# Reshaping a minibinder against a bacterial iron transporter

The binder covers a target surface where a short helix meets neighboring strands and loops. Exposed leucines and a proline form a nonpolar center, with arginines around the rim.

Target, a bacterial iron transporter: MTVLGDLDPGQRARVQHVRCEPRVRRRLLEMGLLPGTEIEVIRRAPMGDPIEVRLRGYSLSLRHAEAAGVEVSPRSESVRAGRPSTASPLPAE

Starting binder, 94 residues: PSHFDSEEEIAEFLKRRIAGPVARVESPELREAINGLAEDIAALLAEGDEGGERLAERVLDMAEAEFRNHPAVMRALRVLRRATREAIRILRAQ

This is the structural model for those sequences.
Amino acid sequence: MTVLGDLDPGQRARVQHVRCEPRVRRRLLEMGLLPGTEIEVIRRAPMGDPIEVRLRGYSLSLRHAEAAGVEVSPRSESVRAGRPSTASPLPAE
Amino acid sequence: PSHFDSEEEIAEFLKRRIAGPVARVESPELREAINGLAEDIAALLAEGDEGGERLAERVLDMAEAEFRNHPAVMRALRVLRRATREAIRILRAQ
Repeated sequence: MTVLGDLDPGQRARVQHVRCEPRVRRRLLEMGLLPGTEIEVIRRAPMGDPIEVRLRGYSLSLRHAEAAGVEVSPRSESVRAGRPSTASPLPAE
Repeated sequence: PSHFDSEEEIAEFLKRRIAGPVARVESPELREAINGLAEDIAALLAEGDEGGERLAERVLDMAEAEFRNHPAVMRALRVLRRATREAIRILRAQ
């Protein structure tokens, strides 16, 4: 089982579970980090904390302790390193 | 059920209600994620406060926005919302 905290910059994954203590889970879910969400790790600070991730066209910074509780299903290939974006609508087909 | 004794019972209730629509989602990864969403909603409801119930509804709003262009996932999410509201009614009655 892989957690978000173990991903490297450029790796993509889909969130499977947010298994954190209740207050952290609430906060992450409020921020839109839900099971089903596709994410990409954009960067990790030099100390390894925080971790910046992209989802739905906007970015979030997570502490390593928070990211360790987020179970993910990694993609087999990295997504092209994308620019951070403002909170904009997702592309339509 | 007339009551729930644990987070696990809430999660099983939700997952049973969505099992049909989830089975029609072709991606195994997405099927697992939708069941994970049900589990996280169950955890929010198990906390026993109105904040958790409100957040469960908001989580469904955000998930529907994410998957608005994926009909099979949207069907599962709509069933999950109905089941969530039923679970809330049960919890409030106990």

All structures and outcomes here are model predictions, not experimental results. The binder docks mainly through its second and third helices. Every change is to the binder, and each step is compared with the current lead, initially the starting design.

## Step 1: D40F and M62N

Binder D40 rests against target L29 and P35, and M62 against target G32 and L34. Evaluated together, the changes give a much looser predicted binder. No reliable pose emerges. Phenylalanine may crowd the center, while asparagine offers little nonpolar cover.

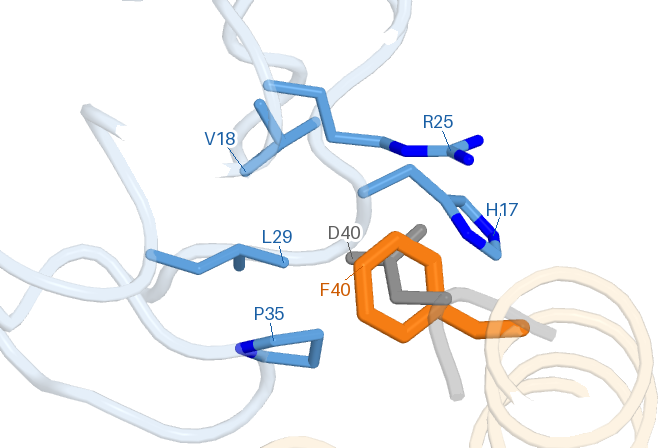
D40F near target L29 and P35, with the old side chain gray, the new one orange and target residues blue. In every panel, a dashed line is a polar contact in that particular model; only those that persist from model to model count as bonds in the text.

## Step 2: L55Y, M62Y and F67Y

These third-helix residues touch target E30, G32 with L34, and G36, respectively. Checked in silico, the tyrosines look like a major downgrade. The model cannot settle on a complex, perhaps because contacts this close to the target backbone leave little spare room.

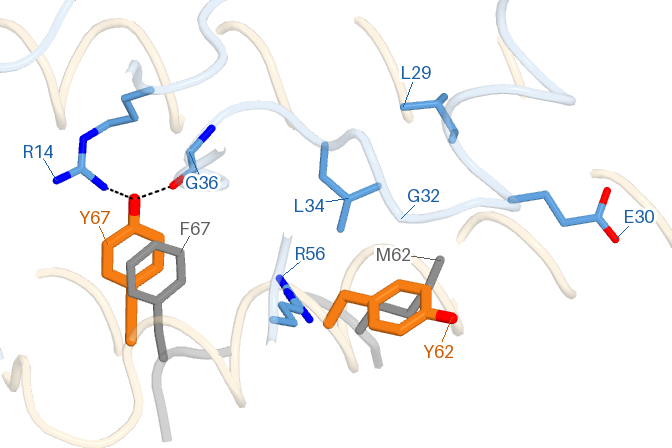
M62Y and F67Y with target G32, L34 and G36.

## Step 3: L44D, E47W and E66P

Binder L44 touches target R26 and L29, while E47 and E66 form salt bridges with target R26 and R56. The changes likely disfavor complex formation strongly. Docking becomes uncertain. Charge beside a leucine, a bulky tryptophan and a helix-breaking proline are all suspects.

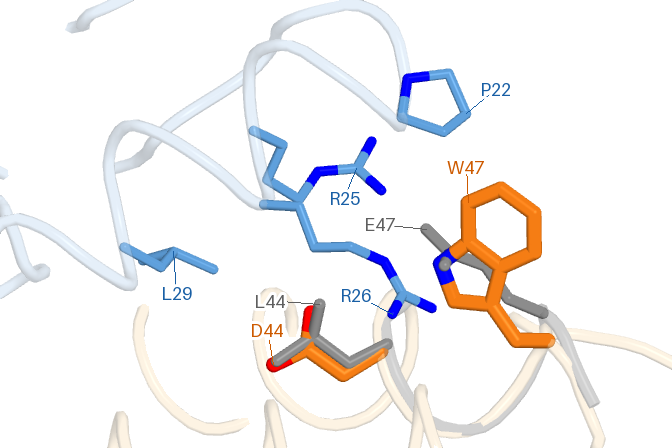
E47W and L44D near target R26 and L29, with the variant laid onto the earlier pose.

## Step 4: G52E and R68E

Binder G52 grazes target R26, and R68 has no lasting partner. Should the binder carry both changes, its predicted affinity holds about steady. E52 pairs with R26, but binder E47 and D49 lose their bridges to it, suggesting a mere exchange of partners. E68 stays unengaged.

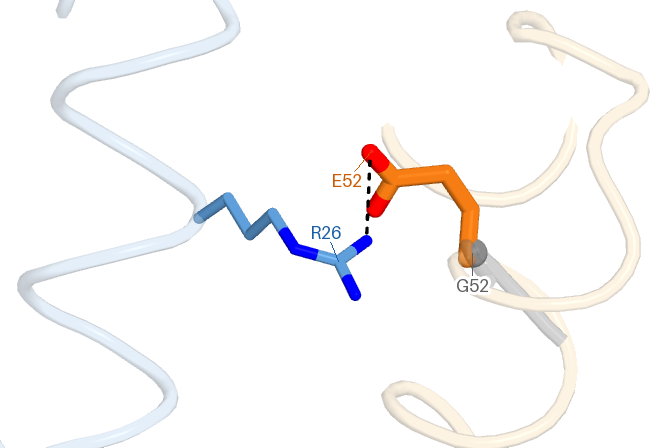
G52E beside target R26.

## Step 5: E32D and A63Q

Binder E32 lies against target Q16, and A63 just reaches target L34. Applied together, the changes yield a tighter predicted binder, which becomes the current lead.

D32 hydrogen-bonds to target H17. Q63 lies along L34 and hydrogen-bonds to target T37, R56 and the P35 backbone. Glutamine seems suited to covering a nonpolar spot while reaching polar groups beyond, though either change could drive the gain.

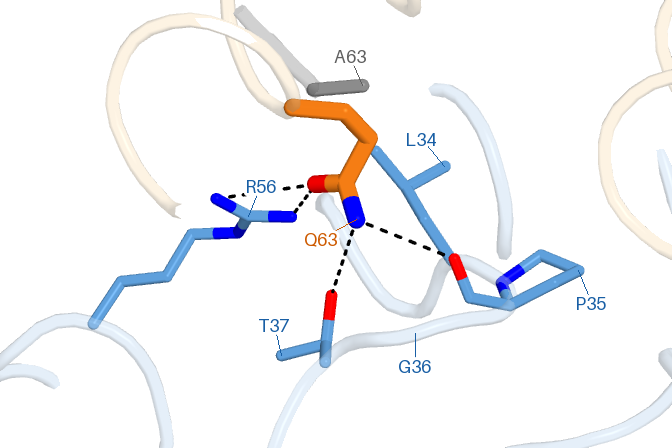
A63Q among target L34, P35, T37 and R56.

## Step 6: E29Q, L44T and Q63G

Binder E29 pairs with target R14 and hydrogen-bonds to S73, L44 covers target R26 and L29, and Q63 holds its new network. This variant shows a predicted affinity loss. Q29 makes only a backbone hydrogen bond to target Q16, while T44 and G63 hardly reach the leucines. Lost charge pairing and lost packing may both matter.

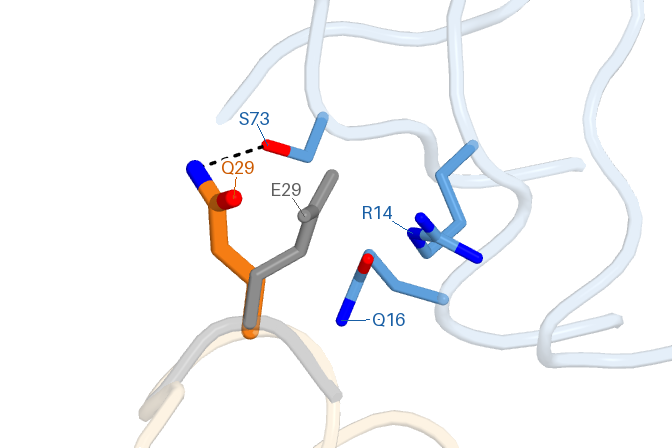
E29Q near target R14, Q16 and S73.

## Step 7: E29D and G52N

Binder E29 engages target R14 and S73, and G52 skims target R26. The resulting binder is predicted to be about as tight as the current lead. D29 keeps the salt bridge and the S73 hydrogen bond, so a shorter acid apparently serves. N52 remains peripheral.

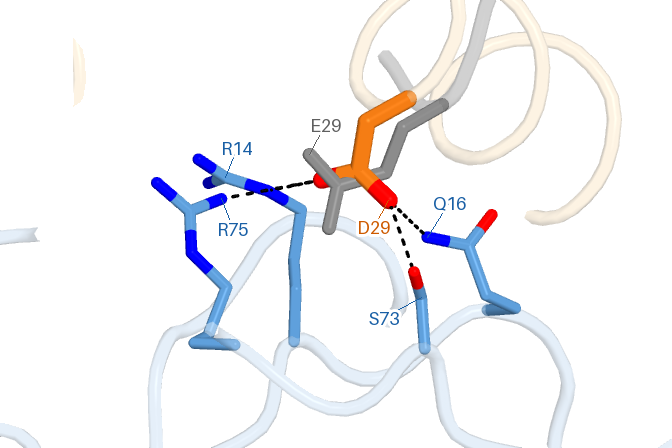
E29D with target R14, Q16, S73 and R75.

## Step 8: E7Q and L37V

Binder E7, on the first helix, pairs with target R25, and L37 touches target P35. In silico, this looks like a wash. Q7 lets go, while V37 still meets P35. That salt bridge seems dispensable, and valine seems large enough.

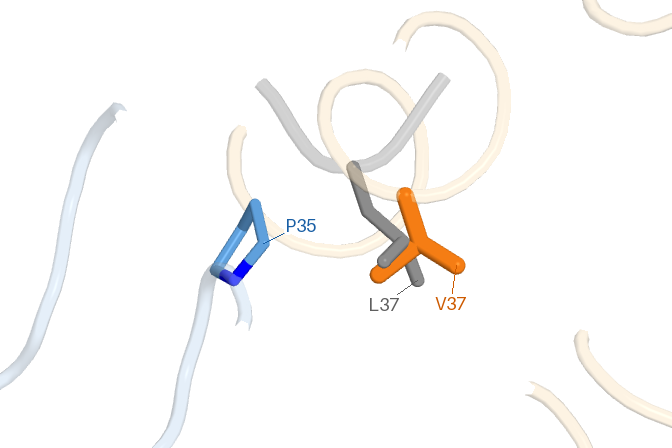
L37V against target P35.

## Step 9: D32H and Q63A

Binder D32 bonds to target H17, and Q63 spans target L34 to R56. The pair likely disfavors complex formation. H32 turns to target Q16 and E71, and A63 only brushes L34. The new hydrogen bond to E71 apparently cannot replace those surrendered.

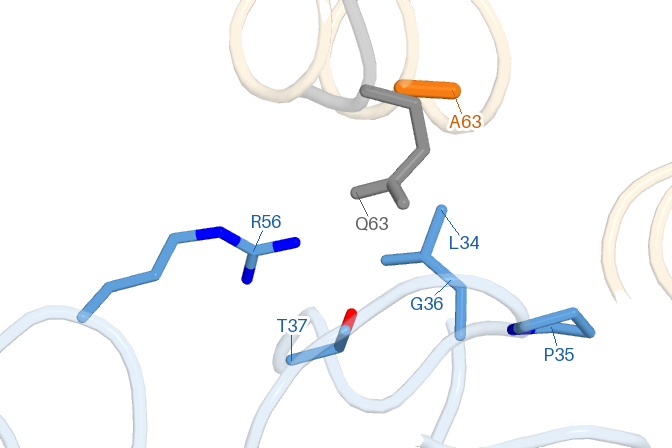
Q63A near target L34, P35, T37 and R56.

## Step 10: E7D, E29L and L55Q

Binder E7 and E29 pair with target R25 and R14, and L55 lies against target E30. With these changes, affinity is expected to fall sharply. No dependable complex appears. Since step 8 tolerates losing the E7 bridge, suspicion falls on positions 29 and 55.

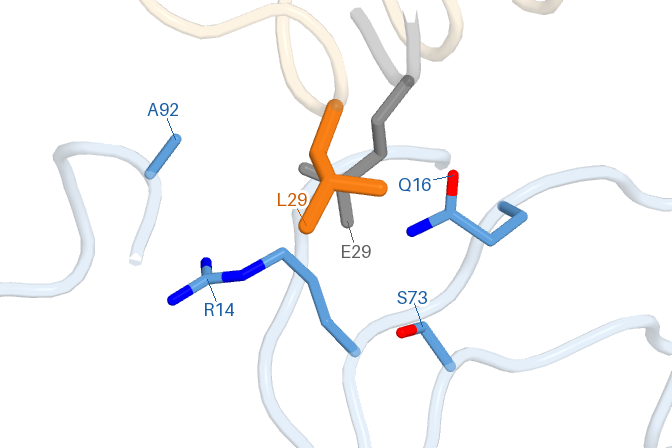
E29L near target R14, Q16 and S73.

## Step 11: L55R and R58F

Binder L55 touches target E30, whose backbone accepts a hydrogen bond from binder R58. These changes yield a far looser predicted binder. R55 pairs with E30 but sits close to positively charged target R26, and F58 contacts E30 without the hydrogen bond. Repulsion and that lost bond may outweigh the new salt bridge.

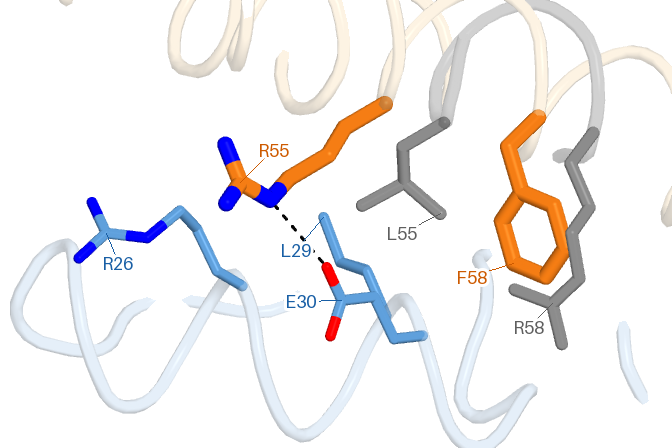
L55R and R58F beside target R26, L29 and E30.

## Step 12: D32N and Q63A

Binder D32 contacts target H17, and Q63 bonds to target P35, T37 and R56. The prediction is a loss of affinity. N32 shifts to target Q16, and A63 gives up the network. This echoes step 9, but neither step separates the two positions.

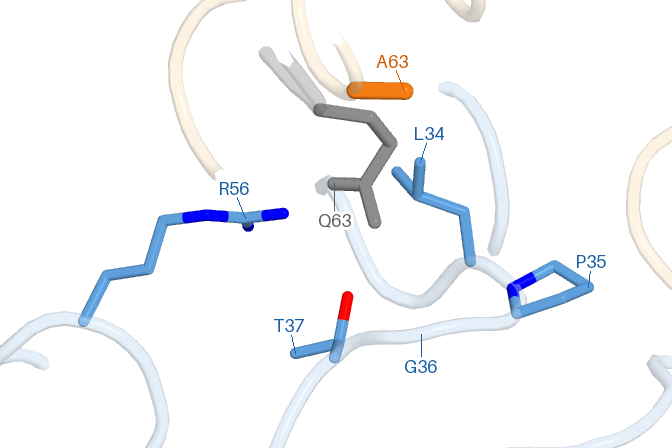
Q63A with target L34, P35, T37 and R56.

## Step 13: A33V and E39R

Binder A33 lightly contacts target V15, Q16, P35 and G36, while E39 bonds to target H17 and pairs with R19. Under evaluation, the variant is a much looser predicted binder. V33 presses against P35 and G36, and R39 loses the glutamate's bonds. Crowding or charge reversal could be responsible.

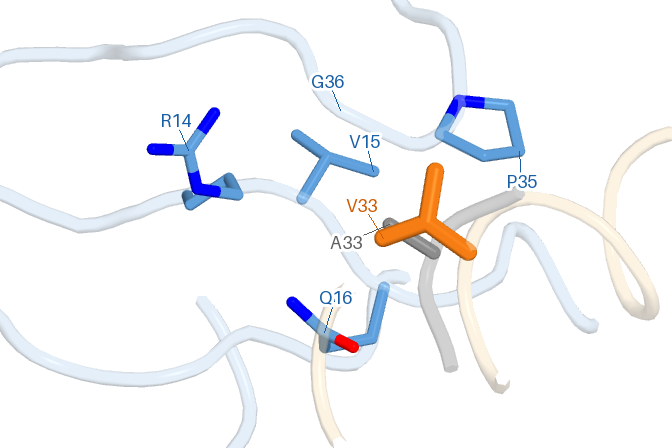
A33V among target V15, Q16, P35 and G36.

## Step 14: D40S, E47I and E66T

Binder D40 touches target L29 and P35, while E47 and E66 pair with target R26 and R56. Computationally, this looks like an upgrade, and it becomes the current lead.

S40 keeps both neighbors, I47 lies against R26, and T66 hydrogen-bonds to R56. Salt bridges disappear, so the contacts alone do not explain the gain. Removing charge from the nonpolar center may lower the cost of shedding water, but no change is isolated.

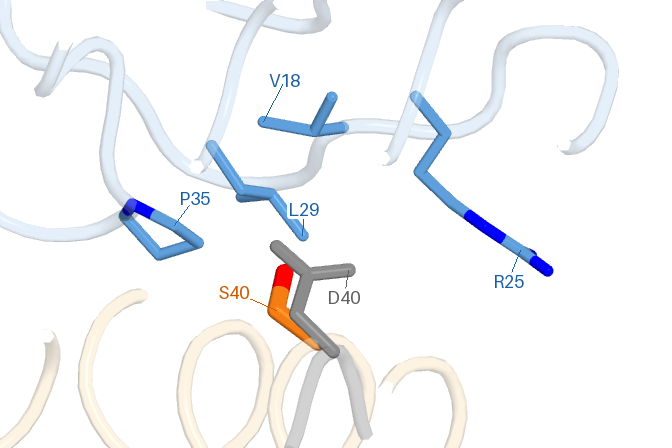
D40S beside target L29 and P35.

## Step 15: E7V, L55Q and Q63L

Binder E7 pairs with target R25, L55 touches target E30, and Q63 bonds to target P35 and R56. The changes likely disfavor complex formation severely. No trustworthy pose is found. Leucine cannot make glutamine's side-chain hydrogen bonds, and L55Q recurs from step 10.

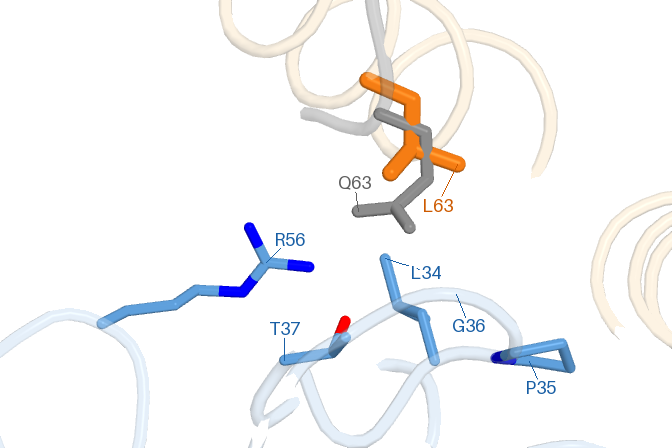
Q63L near target L34, P35 and R56, with the variant laid onto the earlier pose.

## Step 16: A33F and E39Y

Binder A33 sits lightly against target R14 to Q16, P35 and G36, and E39 engages target H17 and R19. Should the binder carry both, its predicted affinity drops steeply. It docks differently, with F33 against target S85 and T86, and Y39 against P35. The rings probably do not fit the original arrangement.

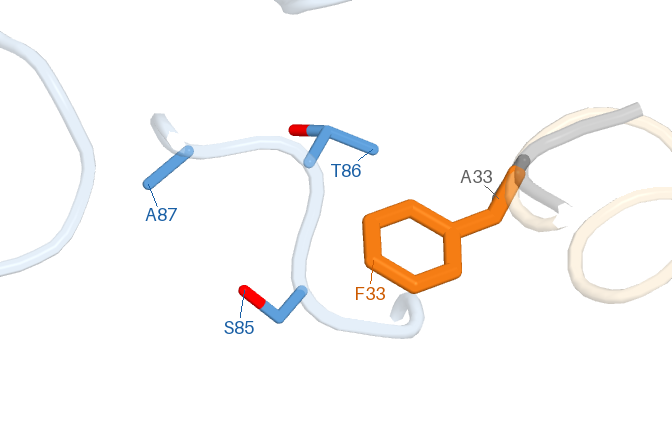
A33F near target S85, T86 and A87, with the old binder laid onto the new pose.

## The resulting design

The best design comes from step 14 and carries E32D, D40S, E47I, A63Q and E66T. It is predicted to bind far better than the start, with a confidently modelled interface.

Final binder: PSHFDSEEEIAEFLKRRIAGPVARVESPELRDAINGLAESIAALLAIGDEGGERLAERVLDMQEATFRNHPAVMRALRVLRRATREAIRILRAQ

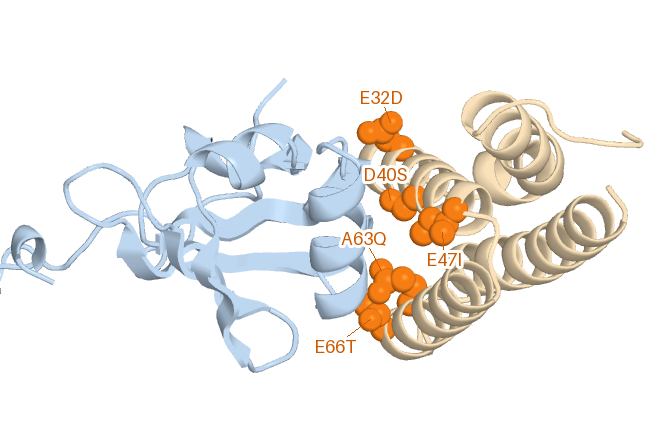
The final complex, with the target pale blue, the binder pale orange and changed side chains as orange spheres.

## What this target wants

Because changes always come in groups, these preferences are inferences. Over target L29, L34 and P35, the predictions favor nonpolar binder residues at 37, 44, 59 and 62, with small ones at 33 and 40. They also favor keeping L55 against target E30, and glutamine at 63 to reach the target's P35 backbone and R56.

At the rim, they favor binder acids at 29, 32 and 39, facing target R14, H17 and R19. Not every arginine needs an acid: binder I47 and T66 serve against target R26 and R56.

The predictions discourage new bulky aromatics at the interface, proline within a binding helix, and added positive charge near the target's arginines.